Designing a minibinder against a YlxR family protein

The target is a YlxR family protein from Chloroflexota, possibly a single domain of it: MRGNHVPLRTCVACHTKGAQRDFVRITRRANSEFAAGTSREVGGRGAYLCRQMECFETAIERGSLERSLKGSGTKDSQADLLAWASTEFTSPSGV

The starting design is a minibinder of 82 residues: NYNKYYIIIMKKILKKGYKKVAKIVRKIIKKKKGSKRRRSLLIRALKKLKRMIERARSIREARKAFKFLIWVGRRALRIARQ

This is the structural model for those sequences.
Amino acid sequence: MRGNHVPLRTCVACHTKGAQRDFVRITRRANSEFAAGTSREVGGRGAYLCRQMECFETAIERGSLERSLKGSGTKDSQADLLAWASTEFTSPSGV
Amino acid sequence: NYNKYYIIIMKKILKKGYKKVAKIVRKIIKKKKGSKRRRSLLIRALKKLKRMIERARSIREARKAFKFLIWVGRRALRIARQ
């Protein structure tokens, strides 16, 4: 049973709300690289995505990460995120 | 080593799949299908996929490249049908 003080986050792709641990946290590093799975204790602006491939596709394709993180990530880091997500999650449309 | 032999075979299969997907993506670019952002993303994904295939040194890494190849291929086909 979870306590009511668990931080709530919203997926930047599908807008589902839930406990922070149910999302992948994405940050934009100083070198403009998107990084997945960073701890909340790492400071700075974070964007959250559901643990599913479709949300990563949508967020990158529509620019939701760029808007939420107030800056674009490098082209290579966007592809890296998609490759990482494809190995971590099963998508109904990708199976 | 037995794993080394399997990695060579897996990479040959991956390279064949990559060429098929790259052909589809080239047609998408030429016909300007989908949005500019979707086309740009496919190009970047193909570049990453090629690098993953070239750099794979374990069965685990080759499997990761297979998963990404499947995603890139399915995505490309969806855009080509639009």

All structures and outcomes here are predictions from a model, and none has been checked by experiment.

Round 1. What does p.Phe68Leu do in the binder's third helix? It is strongly disfavored by the calculation. In the parent, the best design so far, Phe68 rests against Leu82 and Ala83 on a target helix. With leucine there, the model cannot place the binder with confidence. Both side chains are hydrophobic, so the size and flat face of the ring probably matter here.

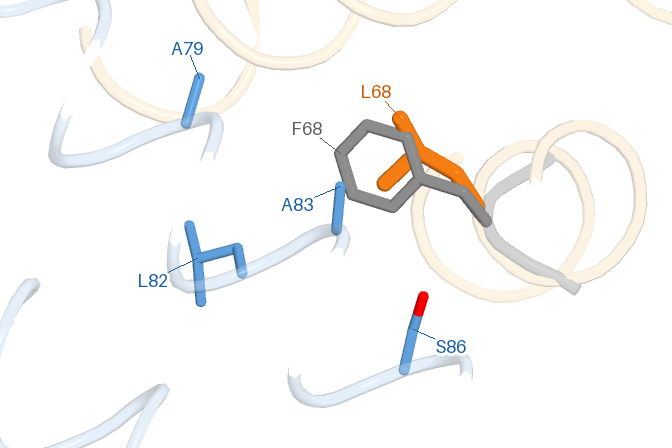
The p.Phe68Leu variant is laid onto the parent's pose near target Leu82 and Ala83, with the old side chain gray, the new one orange and target residues blue. Throughout, dashed lines are the polar contacts of just the one model drawn; the text follows the consensus of the predictions, so the two can differ.

Round 2. How does the neighboring substitution p.Lys67Arg fare? The predicted effect is negative. Binder Lys67 lies against target Thr87, and arginine keeps both that contact and the positive charge. The contacts do not explain the setback, and the parent keeps its lysine.

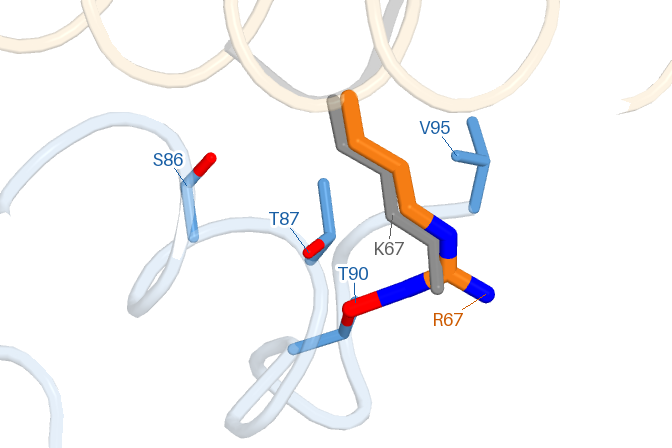
The p.Lys67Arg substitution is shown with target Ser86, Thr87 and Thr90.

Round 3. What follows from p.Lys48Glu, a charge reversal in the binder's second helix? The calculation disfavors it heavily. Lys48 lies along target Asp80 and Ala83 and forms a salt bridge with the aspartate, whereas the variant has no reliable docked position. Glutamate would set one negative charge against another, so the likely cause is an attraction turned into a repulsion.

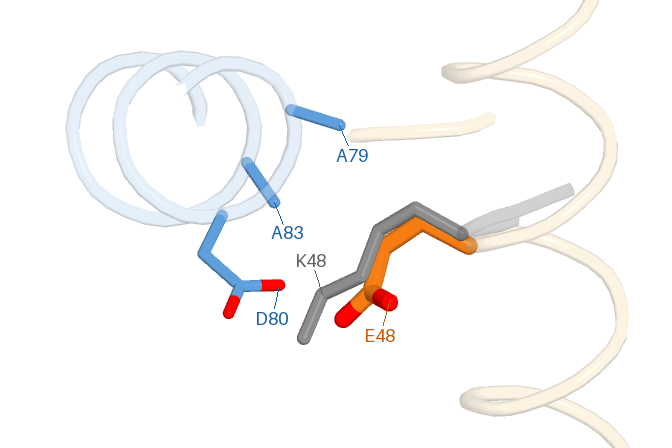
The p.Lys48Glu substitution is shown with target Ala79, Asp80 and Ala83.

Round 4. Back at binder position 68, what is the effect of p.Phe68Tyr? The predicted effect is strongly negative. The parent's fit against target Leu82 and Ala83 gives way to an uncertain placement. Tyrosine retains the ring but adds a hydroxyl, which may lack room or a hydrogen-bond partner on this nonpolar patch. Together with the leucine result, this suggests a site that is particular about shape and polarity.

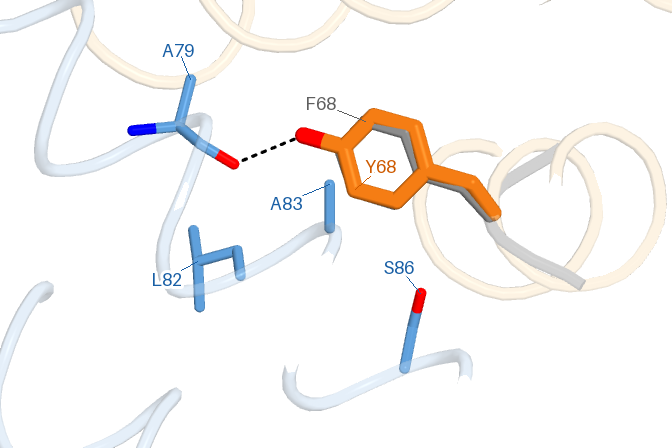
The p.Phe68Tyr substitution is shown with target Ala79, Leu82, Ala83 and Ser86.

Round 5. One turn further along the third helix, how is p.Trp71Leu received? It is disfavored by a wide margin. Binder Trp71 contacts target Met53, Glu57 and Leu82 and donates a hydrogen bond to Glu57. The leucine variant yields no dependable arrangement of the two proteins. Leucine covers less surface and has no side-chain donor, and either shortcoming could be responsible.

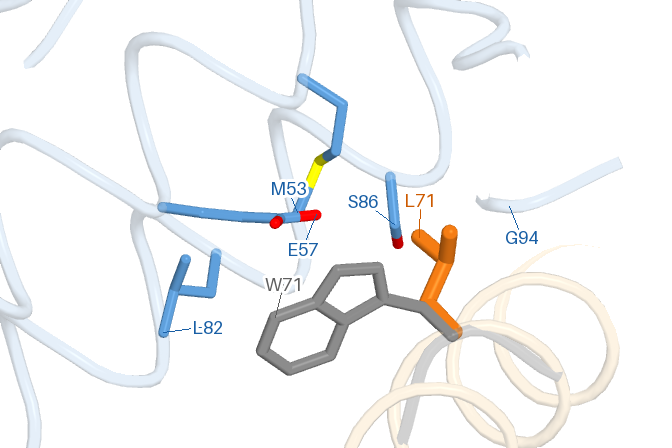
The p.Trp71Leu variant is laid onto the parent's pose beside target Met53, Glu57 and Leu82.

Round 6. What about p.Arg78Tyr, near the binder's C-terminus? The predicted effect is essentially neutral. Arg78 only grazes target Glu57, and tyrosine makes no consistent contact with the target. Little seems to be lost or gained at this edge of the interface, and the parent retains arginine.

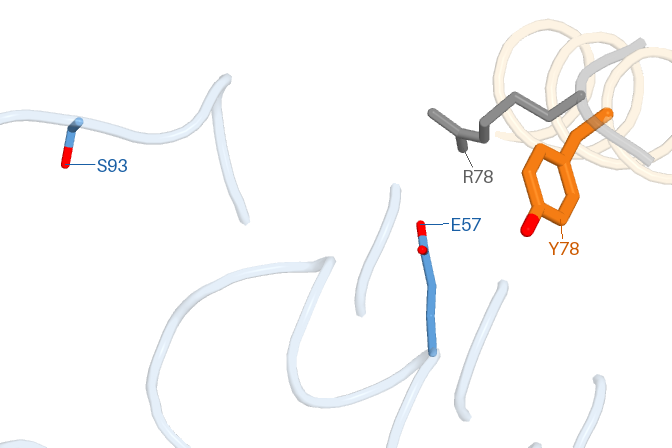
The p.Arg78Tyr substitution is shown with target Glu57 and Ser93.

Round 7. How does the design respond to p.Arg38His in its second helix? The calculation comes out strongly against it. Arg38 forms a salt bridge with target Glu61, and with histidine the model no longer settles on a bound position. Histidine is shorter and mostly uncharged at neutral pH, so it probably cannot take over that pairing.

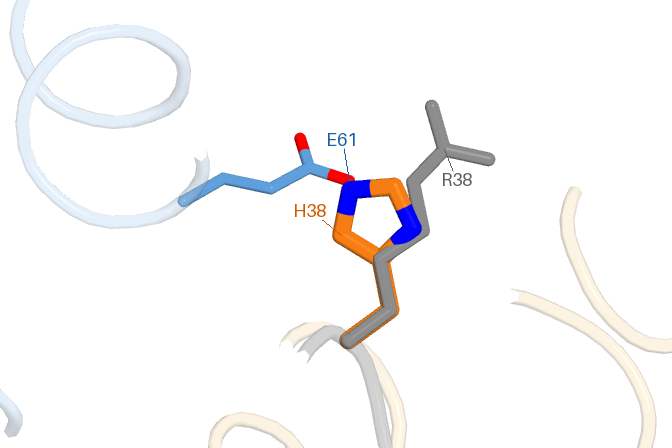
The p.Arg38His variant is laid onto the parent's pose next to target Glu61.

Round 8. Next door, what comes of p.Arg37Leu? The predicted effect is large and negative. Binder Arg37 lies against target Glu61, hydrogen-bonds to its backbone and forms a salt bridge with Glu66. Leucine keeps only a faint touch on Glu61. A nonpolar side chain can make neither polar interaction, which plausibly accounts for the drop on this acidic surface.

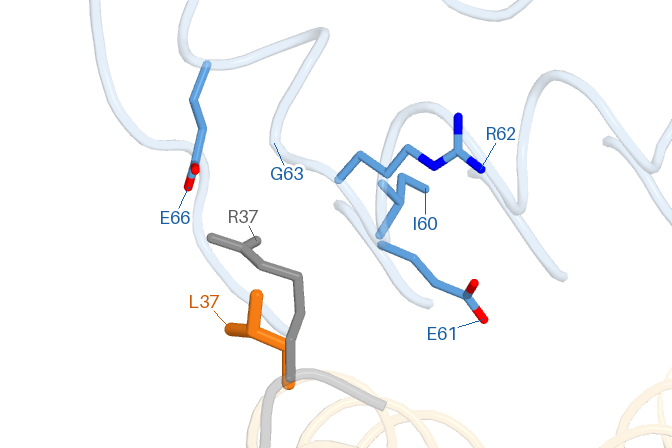
The p.Arg37Leu substitution is shown with target Ile60, Glu61 and Glu66.

Round 9. In the third helix, what does p.Arg75Met bring? It is sharply disfavored. Binder Arg75 makes a salt bridge of its own with target Glu61, and the methionine variant cannot be docked convincingly. Methionine is long and flexible like arginine, but it offers the carboxylate neither a charge nor a hydrogen-bond donor. The loss of a polar partner for Glu61 may be the cause.

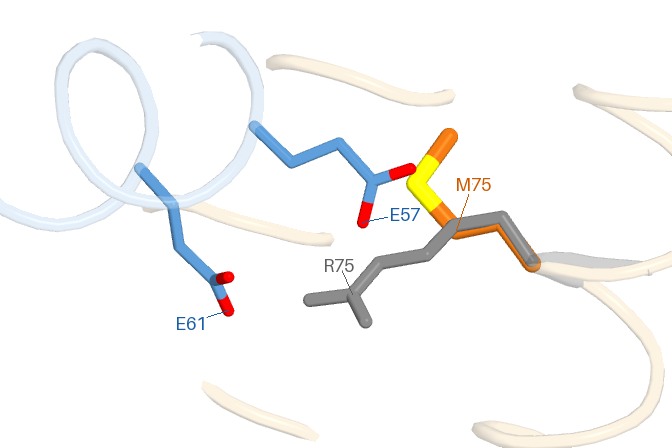
The p.Arg75Met variant is laid onto the parent's pose near target Glu57 and Glu61.

Round 10. What happens with p.Trp71Gly? The predicted effect is again strongly negative, and the binder's placement becomes uncertain. Glycine leaves no side chain to meet target Met53, Glu57 and Leu82, and its flexibility may also loosen the binder's helix. Since leucine fares badly too, the broad indole with its polar nitrogen appears to be a mainstay of the interface.

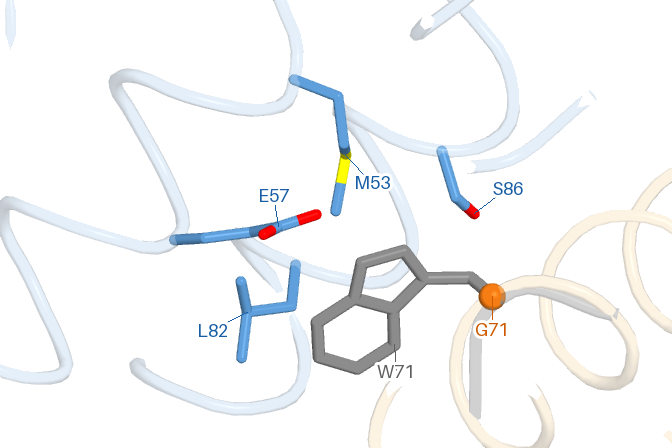
The p.Trp71Gly variant is laid onto the parent's pose beside target Met53, Glu57 and Leu82.

Round 11. Returning to binder position 75, how does p.Arg75Tyr compare? It is favored by the calculation and becomes the new parent. Arginine's salt bridge with target Glu61 is replaced by a hydrogen bond to the same residue, and the tyrosine also packs against it. Read alongside the methionine result, this suggests that the position needs a hydrogen-bond donor but can do without a positive charge. The rigid ring may add a closer fit.

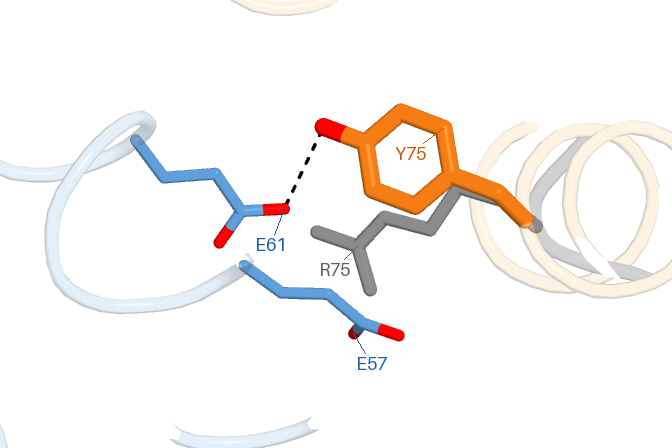
The p.Arg75Tyr substitution is shown with target Glu57 and Glu61.

Round 12. With Tyr75 in place, what does p.Lys64Leu do in the third helix? The calculation disfavors it strongly. Binder Lys64 leans on target Thr87, and the leucine variant has no trustworthy binding geometry. Leucine's branched bulk might fit poorly where the slender lysine lies, but this modest contact does not readily explain so large an effect.

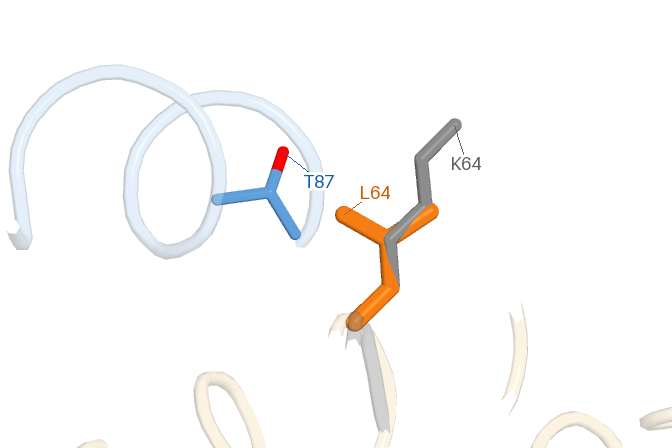
The p.Lys64Leu variant is laid onto the parent's pose next to target Thr87.

Round 13. How does p.Arg44Met play out in the second helix? The predicted effect is positive, and the substitution joins Tyr75 in the parent. Binder Arg44 lies against target Lys75 and forms a salt bridge with Asp76. Methionine gives up the bridge, keeps the Lys75 contact and adds one with Ala79. Elsewhere, binder Arg38 now packs against target Glu61, binder Lys48 against Ala79 and binder Met52 against Ala83, while binder Trp71 loses its hydrogen bond to Glu57. A neutral, flexible chain may suit the alanine and the hydrocarbon stem of the target's lysine, and it avoids placing two positive charges together.

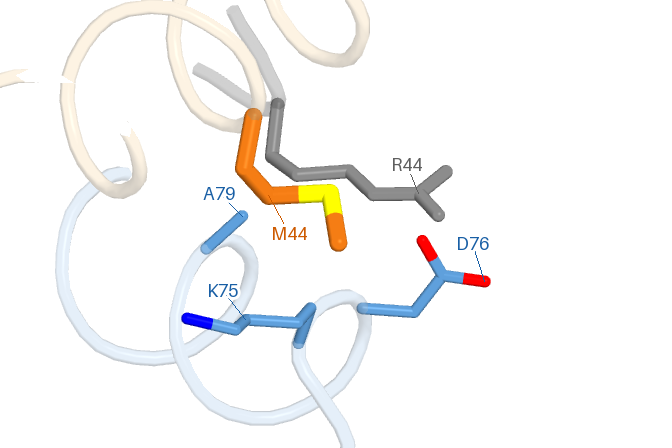
The p.Arg44Met substitution is shown with target Lys75, Asp76 and Ala79.

Round 14. What is the verdict on p.Lys64Ala? The calculation finds little difference, and the parent keeps Lys64. Alanine reduces the contact with target Thr87 to a light brush, so neither lysine's charge nor its length seems essential. The leucine result may therefore reflect awkward bulk more than a lost interaction, although the two substitutions have different parents.

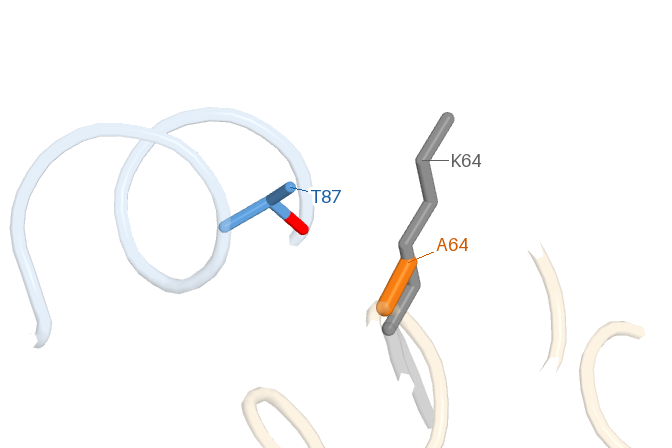
The p.Lys64Ala substitution is shown with target Thr87.

Round 15. In the second helix, what does the isomer swap p.Leu41Ile do? The calculation favors it, and it is carried forward with Met44 and Tyr75. Binder Leu41 contacts target Ile60, Glu61 and Leu82, while isoleucine keeps only the first two. Binder Arg37 gains a hydrogen bond to target Gln78 and loses the one to the Glu61 backbone. Binder Trp71 recovers its hydrogen bond to target Glu57, and binder Tyr75 loses a packing contact with that glutamate. Branching closer to the backbone may let the helices settle differently, but these trades point to no single cause.

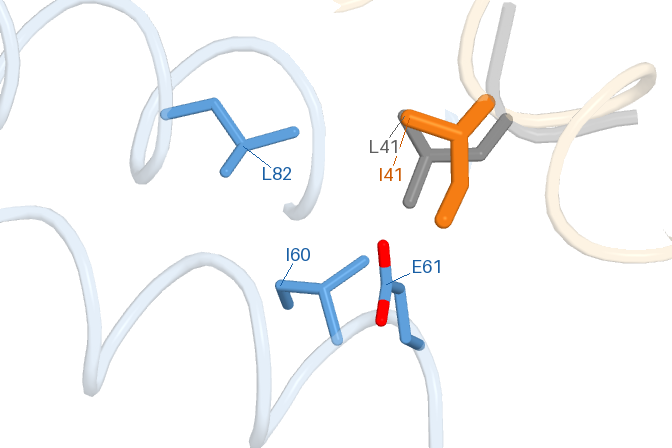
The p.Leu41Ile substitution is shown with target Ile60, Glu61 and Leu82.

Round 16. At the same position, what results from p.Ile41Val? The predicted effect is about neutral, so Ile41 stays. Valine, one carbon smaller, only skims target Ile60, Glu61 and Leu82, whereas isoleucine sits against the first two. Meanwhile, binder Arg51 gains a salt bridge with target Asp76, and binder Tyr75 rests against Glu57 again. These gains may offset the looser local packing.

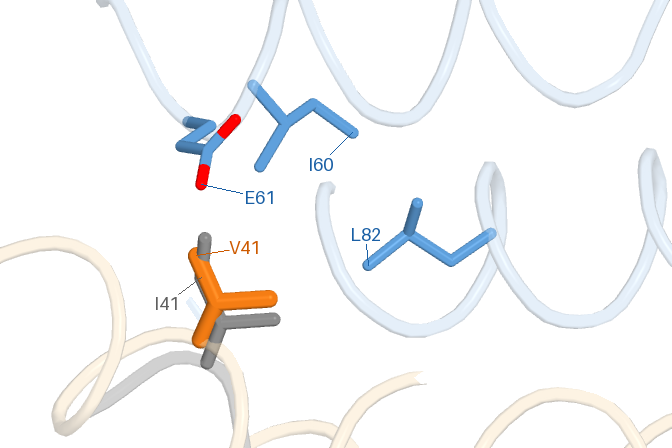
The p.Ile41Val substitution is shown with target Ile60, Glu61 and Leu82.

The best design overall comes from round 15 and carries p.Leu41Ile + p.Arg44Met + p.Arg75Tyr. The calculation strongly favors it over the starting design and models its interface with confidence.

Its sequence is: NYNKYYIIIMKKILKKGYKKVAKIVRKIIKKKKGSKRRRSILIMALKKLKRMIERARSIREARKAFKFLIWVGRYALRIARQ

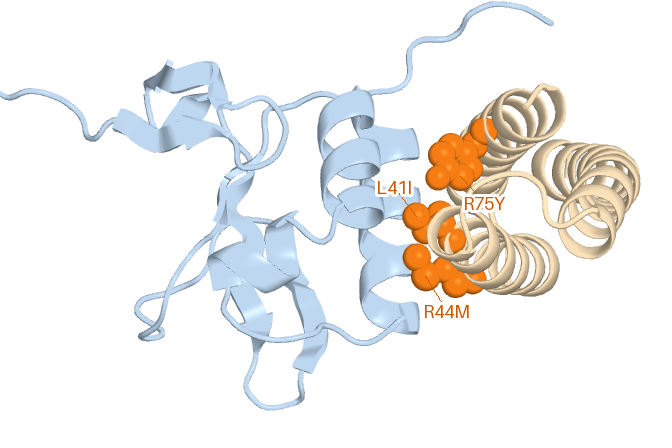
The whole final complex is shown with the target pale blue, the binder pale orange and the side chains of p.Leu41Ile + p.Arg44Met + p.Arg75Tyr as orange spheres.

For this target, the predictions favor two binder helices that present an aromatic center flanked by polar partners for acidic residues. The center is binder Phe68, on target Leu82 and Ala83, and binder Trp71, which spans target Met53, Glu57 and Leu82. Smaller side chains are disfavored at both positions, as is an added hydroxyl at 68.

Around that center, the predictions favor long, positive side chains at binder positions 37, 38 and 48. In the final model, Arg37 pairs with target Glu66 and hydrogen-bonds to Gln78 and the Ile60 backbone, Arg38 pairs with Glu61, and Lys48 pairs with Asp80. Binder position 75 appears to need a donor for target Glu61, with tyrosine preferred to arginine. Substitutions that strip these polar interactions or reverse the charge are best avoided.

A salt bridge is not always the preferred option, however. Methionine is favored over arginine at binder position 44, against target Lys75, Gln78 and Ala79. At position 41, beside target Ile60 and Glu61, the preference is for a beta-branched hydrophobic residue, isoleucine or valine. The edges allow some freedom, with tyrosine tolerated at binder position 78 and alanine at 64, but near target Thr87 the predictions weigh against leucine at 64 and arginine at 67.